# Mutating a nanobody against a Novosphingobium phage tail assembly protein

The target was a phage tail assembly protein from Novosphingobium.

Target sequence: MTTPAPSTETKPETAPDAYTLEQPIKRDAGDVTQITLRKPLAGELRGIKVGDLINGDVSSVLAVLPRIASPFITEQEAAQLDPADLAEVAGRITGFFLTSAQKTLIAQMTGAG

Starting nanobody (both chains numbered sequentially, without an antibody scheme): QVQLQESGGGLVQPGGSLRLSCAASGDDFDLLPTGWYRQAPGHQRELVAVKINRRFTAYTESVKGRFTISRDNARKMVYLQMNSLKPEDTAVYYCNAVVIYQTEDEIIQYEYWGQGTQVTVSS

Every structure and binding outcome here was predicted by computation, and none was measured.

## Design 1: L32→V

Scoring L32→V suggested better binding than the starting nanobody. Neither side chain at this CDR1 position touched the target consistently. Elsewhere, binder V98 gained contact with target T99, while binder Q109 lost its packing against target F97, so the contacts offered no clear explanation. This design became the reference.

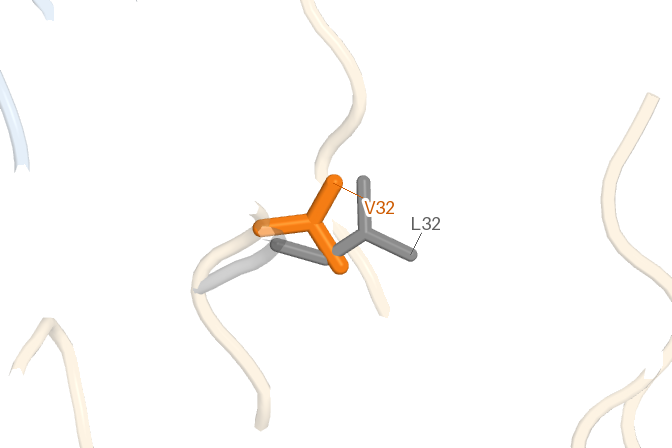
L32→V, with the old side chain (gray) laid onto the new pose beside the new one (orange); target residues, blue in the close-ups, are too distant to appear here. In every panel, a dashed line is a polar contact in that particular model; the description keeps to bonds found in a majority of the models.

## Design 2: I52→L + R54→K + Y101→R

The predicted effect of I52→L + R54→K + Y101→R was a large drop in target engagement. In CDR2, I52 had rested against target L98, Q102 and I106; leucine no longer reached Q102. Binder positions 54 and 101 stayed clear of the target, and binder I100 lost target F97. The altered shape at 52 was a plausible cause, though it was not isolated. The reference stood.

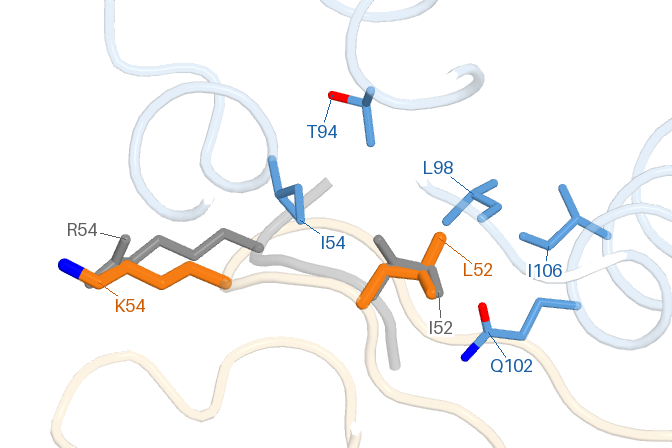
I52→L and R54→K, with target I54, T94, L98, Q102 and I106.

## Design 3: V32→L + R54→E + Y101→R

Computed affinity after V32→L + R54→E + Y101→R stayed about level with the reference, which was kept. None of these residues had a lasting target contact before or after. Arginine at 101 was tolerated here, making it a less likely culprit in design 2. Restoring L32 carried no visible cost in this combination, so the benefit of valine may depend on context.

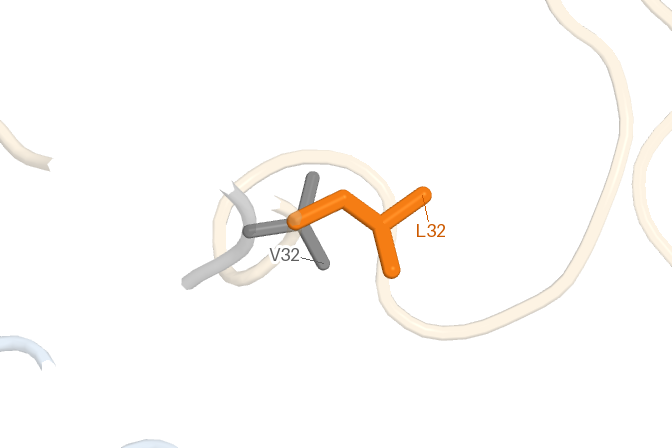
V32→L, with no target residue near enough to draw.

## Design 4: P33→M + I52→V + I107→L

Checked in silico, P33→M + I52→V + I107→L looked like an upgrade. In CDR1, P33 had only grazed target I54 and Q102, whereas the longer, flexible methionine lay against target Q102 and I106. The smaller V52 gave up those same residues and kept target L98, so methionine may have taken over space that valine vacated. In CDR3, L107 kept target L45 and exchanged A42 for F97, a good hydrophobic partner.

The pose also shifted. Binder D30 gained a hydrogen bond to the backbone of target G51, and binder V32 met target I54, while framework L47 lost target A101 and Q102. No single mutation could be credited, and all three entered the new reference.

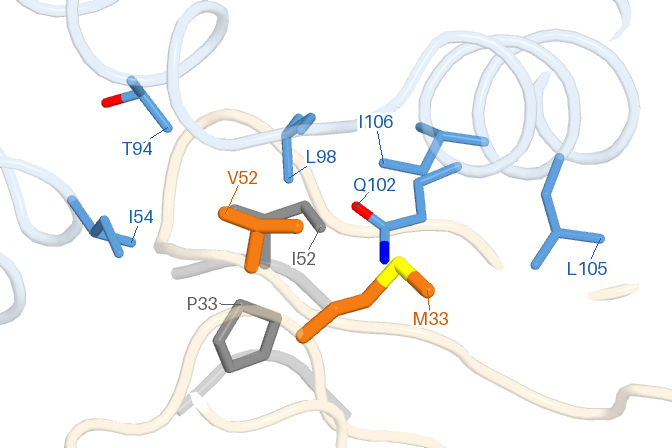
I52→V and P33→M, with target L98, Q102, L105 and I106 among the residues drawn.

## Design 5: N53→L + F56→Y + T103→S

N53→L + F56→Y + T103→S left the binder's predicted hold much looser. In CDR2, N53 had hydrogen-bonded to target T94 and the backbone of target I54. Leucine touched target I54, T94 and L98, but its side chain cannot form such bonds. Binder residue 56 moved from target G91 and T94 to I106, and residue 103 lost a faint contact with target A42. The missing hydrogen bonds were a likely contributor, and the reference was retained.

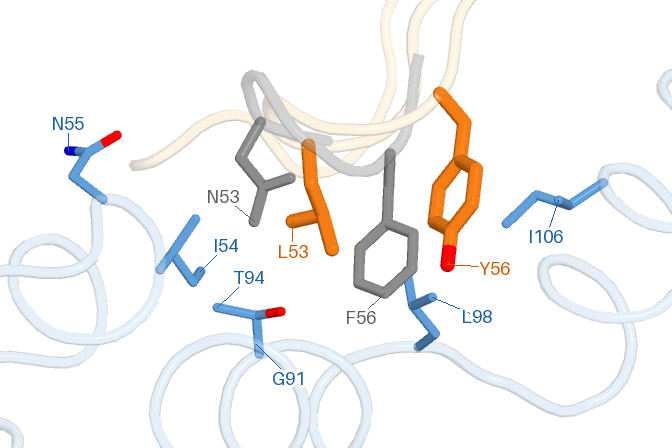
N53→L and F56→Y, with target I54, N55, G91, T94, L98 and I106.

## Design 6: D105→R

The thing to know about D105→R is that it left the modelled interaction about as it was. Both side chains at this CDR3 position merely brushed target A42, which probably explains why reversing the charge mattered little. The salt bridge from binder R55 to target E88 also disappeared without evident cost. The mutation was not kept.

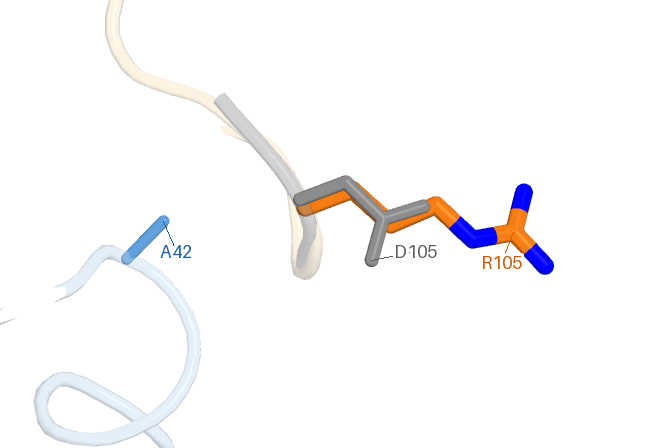
D105→R beside target A42.

## Design 7: E106→N

Scoring E106→N suggested essentially unchanged binding. Like its CDR3 neighbour, this residue only skimmed target A42, whether acidic or neutral. The target seemed indifferent to charge at this edge of the interface, and the reference remained.

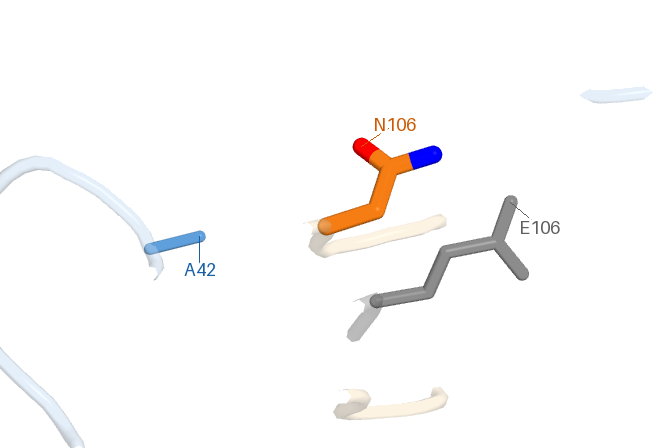
E106→N beside target A42.

## Design 8: M33→F + F56→T + Q109→I

With M33→F + F56→T + Q109→I, predicted engagement fell far below the reference. F33 kept methionine's contacts and added target L98, but T56 lost target G91 and T94. In CDR3, Q109 had hydrogen-bonded to target Q102 and the backbone of target F97; isoleucine only grazed F97. Binder D30 and R55 lost polar contacts too. The damage could not be assigned to one mutation, and none was kept.

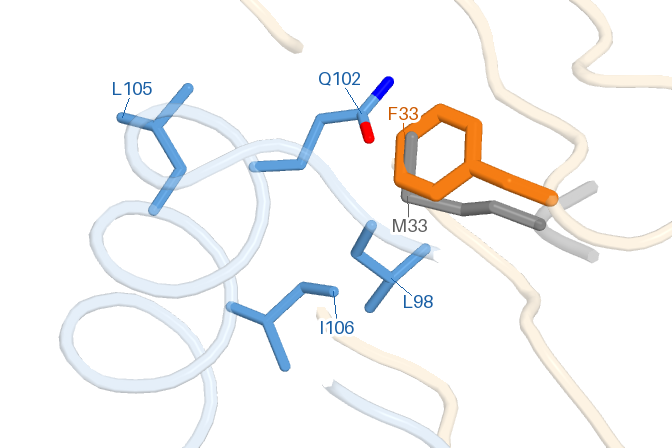
M33→F, with target L98, Q102, L105 and I106.

## Design 9: F56→L

Predicted affinity following F56→L increased over the reference. Phenylalanine had sat against target G91 and T94, whereas leucine only lightly touched target T94, L98 and I106. The salt bridge from binder R55 to target E88 was lost as well, so the contacts did not explain the gain. A smaller, still hydrophobic side chain may have fitted more comfortably here. This design became the reference.

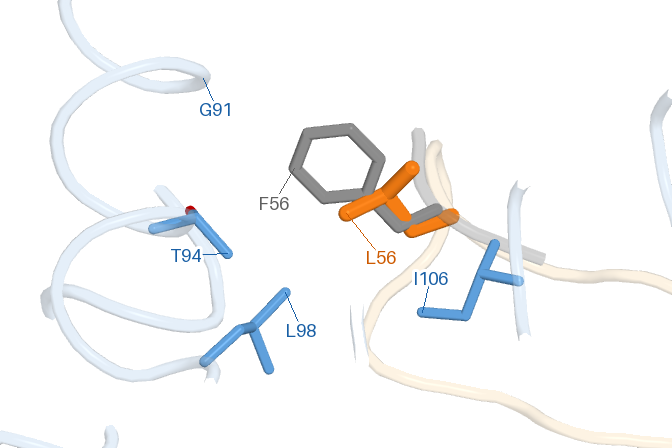
F56→L, with target G91, T94, L98 and I106.

## Design 10: D30→N + R55→G + A58→L

In silico, D30→N + R55→G + A58→L looked like a severe downgrade. N30 preserved the hydrogen bond to the backbone of target G51. In CDR2, G55 lost arginine's light contacts with target A90, G91 and T94, while L58 extended alanine's contact with target M109 to I106 and T110. Leucine may have crowded that helix, or glycine may have made the loop too flexible. The reference stood.

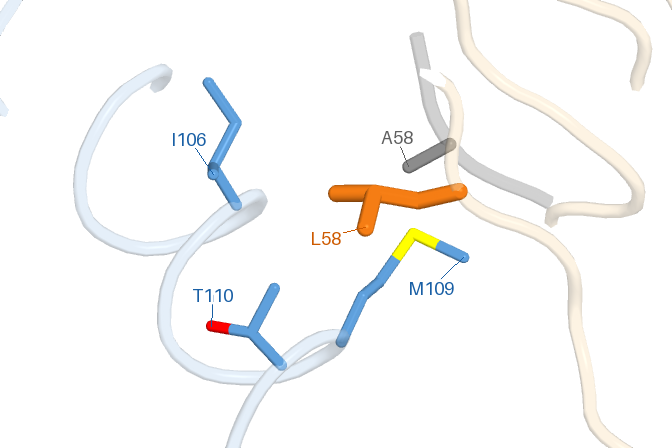
A58→L, with target I106, M109 and T110.

## Design 11: N53→V

N53→V left the modelled grip far weaker than that of the reference. Valine leaned on target N55 but gave up the hydrogen bond to the backbone of target I54. Binder D30 also lost target G51, and binder M33 lost target I106. This suggested that the asparagine helped position CDR1 as well as its own loop, and N53 was retained.

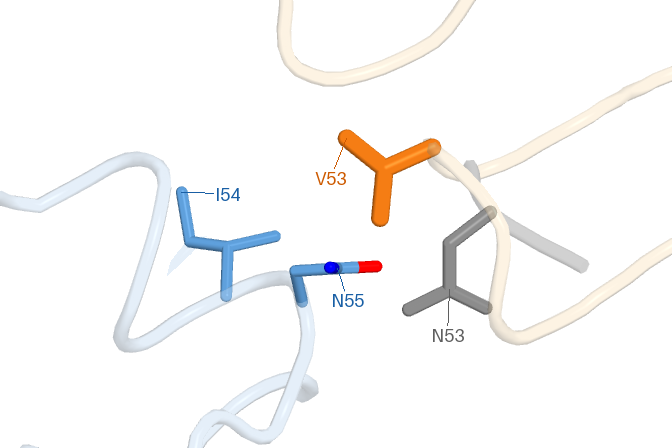
N53→V, with the old binder laid onto the new pose, beside target I54 and N55.

## Design 12: L31→S + T57→P + Y59→S

L31→S + T57→P + Y59→S greatly weakened the predicted interaction. Binder L31 and Y59 had only brushed target I54 and M109, respectively; the serines brushed target G51 and L105. Position 57 stayed away from the target. Yet the pose shifted, separating binder D30 from target G51 and binder V32 from target I54. Removing bulky side chains and introducing proline may have disturbed the loops' own shape. The design was dropped.

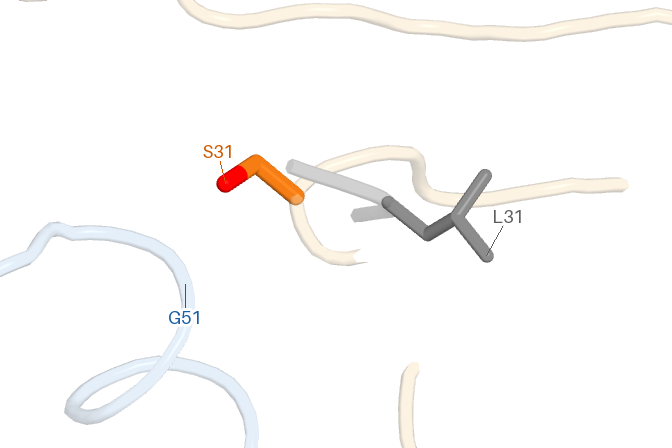
L31→S beside target G51.

## Design 13: V50→I + V52→P + A58→G

Scoring V50→I + V52→P + A58→G suggested much poorer binding. In CDR2, I50 turned a glancing contact into packing against target Q102 and I106, and P52 added target I106 to L98. G58, lacking alanine's methyl group, only skimmed target L105 and M109. The pose moved, and binder D30 lost target G51. Proline and glycine both change backbone preferences, which may have outweighed the added packing. The reference was kept.

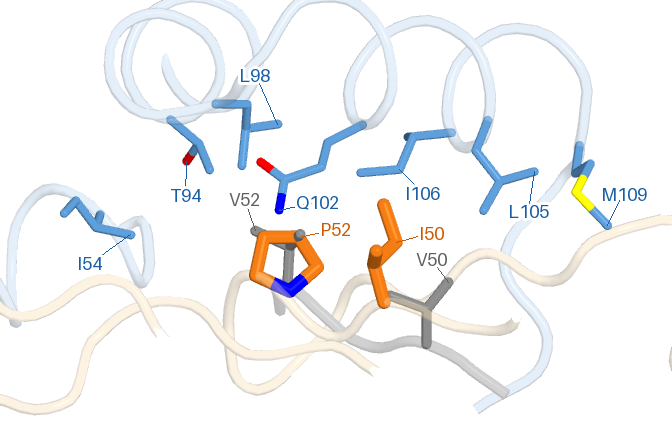
V52→P and V50→I, with target L98, Q102, L105, I106 and M109 among the residues drawn.

## Design 14: V32→F + N53→S + L107→F

The computed effect of V32→F + N53→S + L107→F on engagement was a steep decline. F32 reached beyond target I54 to F97 and L98, while F107 kept target F97 but lost L45. Serine is polar but shorter than asparagine, and S53 did not reproduce the bond to the backbone of target I54. That loss echoed design 11, although the new aromatic rings could also have contributed. None was carried forward.

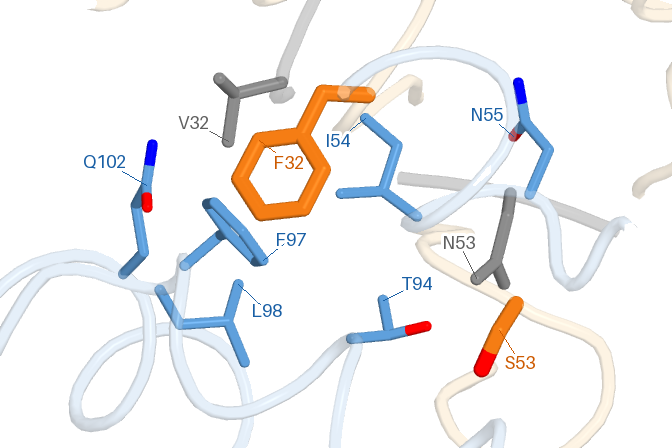
V32→F and N53→S, with target I54, T94, F97 and L98 among the residues drawn.

## Design 15: R55→M

Expected affinity following R55→M was roughly maintained. Arginine's slight contacts with target A90, G91 and T94 vanished, and binder T60 picked up target M109. The positive charge therefore seemed dispensable, and its removal was unlikely to explain design 10 by itself. The reference stayed in place.

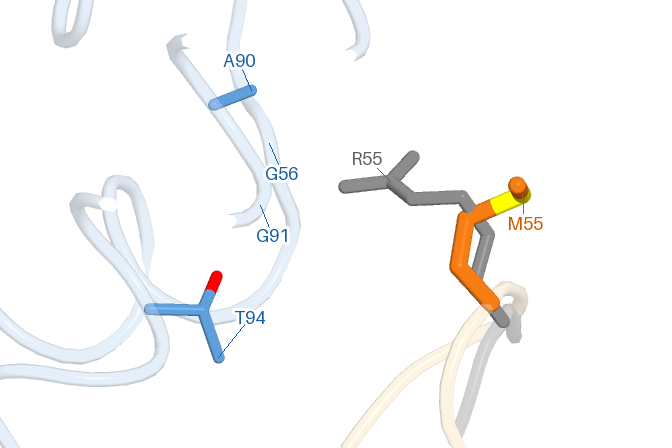
R55→M, with target G56, A90, G91 and T94.

## Design 16: N53→L

Checked alone in silico, N53→L looked like a major step down. As in design 5, leucine traded the bond to the backbone of target I54 for packing against target I54, T94 and L98. In CDR1, D30 lost its hydrogen bond, V32 lost target I54 and M33 lost target I106. Extra hydrophobic contact apparently could not replace a well-placed amide, so the mutation was discarded.

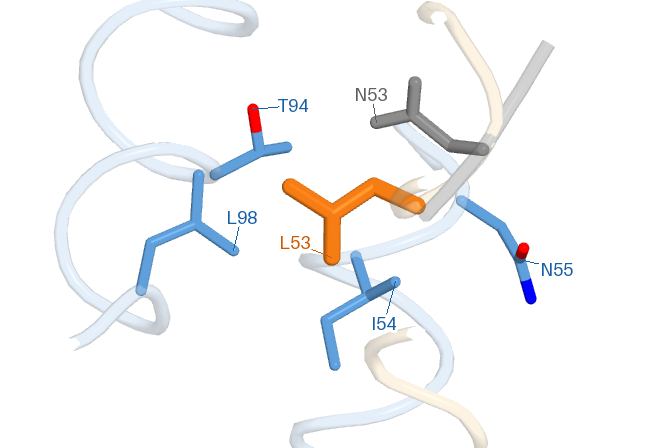
N53→L, with target I54, N55, T94 and L98.

## Design 17: Q109→L

Q109→L left the predicted hold much looser. Glutamine had hydrogen-bonded to the backbone of target F97, at the end of a helix, where carbonyl groups often lack partners. Leucine could not supply that bond and only grazed target F97 and Q102. The similar loss with isoleucine probably contributed in design 8. The reference was retained.

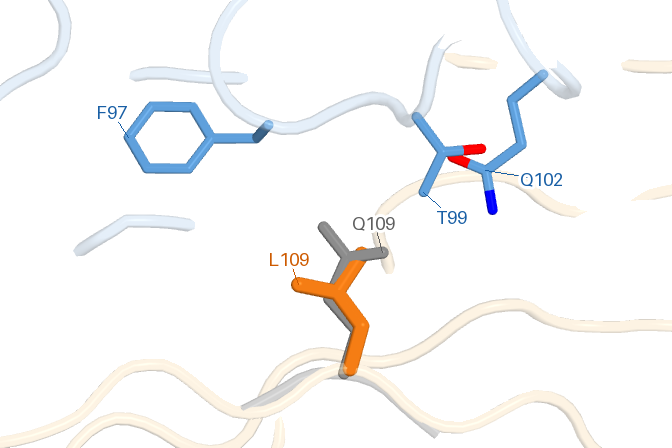
Q109→L, with target F97, T99 and Q102.

## What this target wants from a binder

Design 9 was the best overall, carrying L32→V + P33→M + I52→V + F56→L + I107→L. It was predicted to bind far better than the starting nanobody, with a confidently modelled interface.

Final sequence: QVQLQESGGGLVQPGGSLRLSCAASGDDFDLVMTGWYRQAPGHQRELVAVKVNRRLTAYTESVKGRFTISRDNARKMVYLQMNSLKPEDTAVYYCNAVVIYQTEDELIQYEYWGQGTQVTVSS

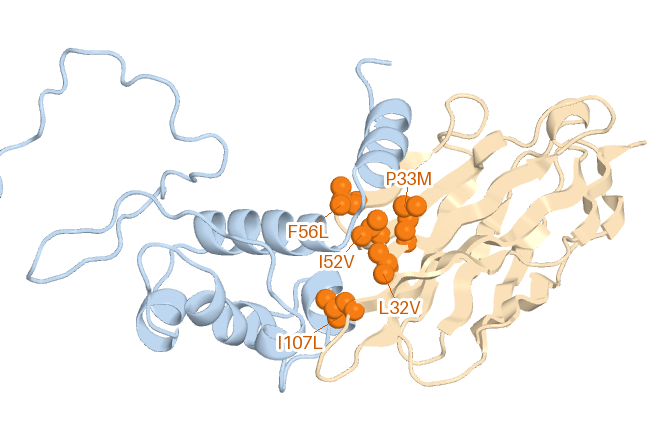
The final complex, with the target in pale blue, the binder in pale orange and the side chains that differ from the start as orange spheres.

The predictions favored polar side chains that reach the target's backbone. The clearest were binder N53, bonding to target I54, and binder Q109, bonding to target F97; single hydrophobic replacements at either position were very costly. Binder D30 bonded to target G51, a link missing from many of the poorer designs. Binder Q102 bonded to target I48 and V50, though it was never varied.

Around these bonds, the predictions favored aliphatic side chains of moderate size. In CDR1, V32 met target I54, and M33 met target Q102 and I106. In CDR2, V52 met target L98, A58 met target M109, and leucine outperformed phenylalanine at 56. In CDR3, I100 covered target V50, and L107 covered target L45 and F97. Framework L47 lay against target L105 and M109.

Charge at binder positions 55, 105 and 106 made little predicted difference. Designs adding aromatic rings at 32, 33 or 107, or proline or glycine in CDR2, fared badly, although these mutations were only tried in combinations. Above all, the predictions argued against giving up the hydrogen bonds of N53 or Q109 for more hydrophobic contact.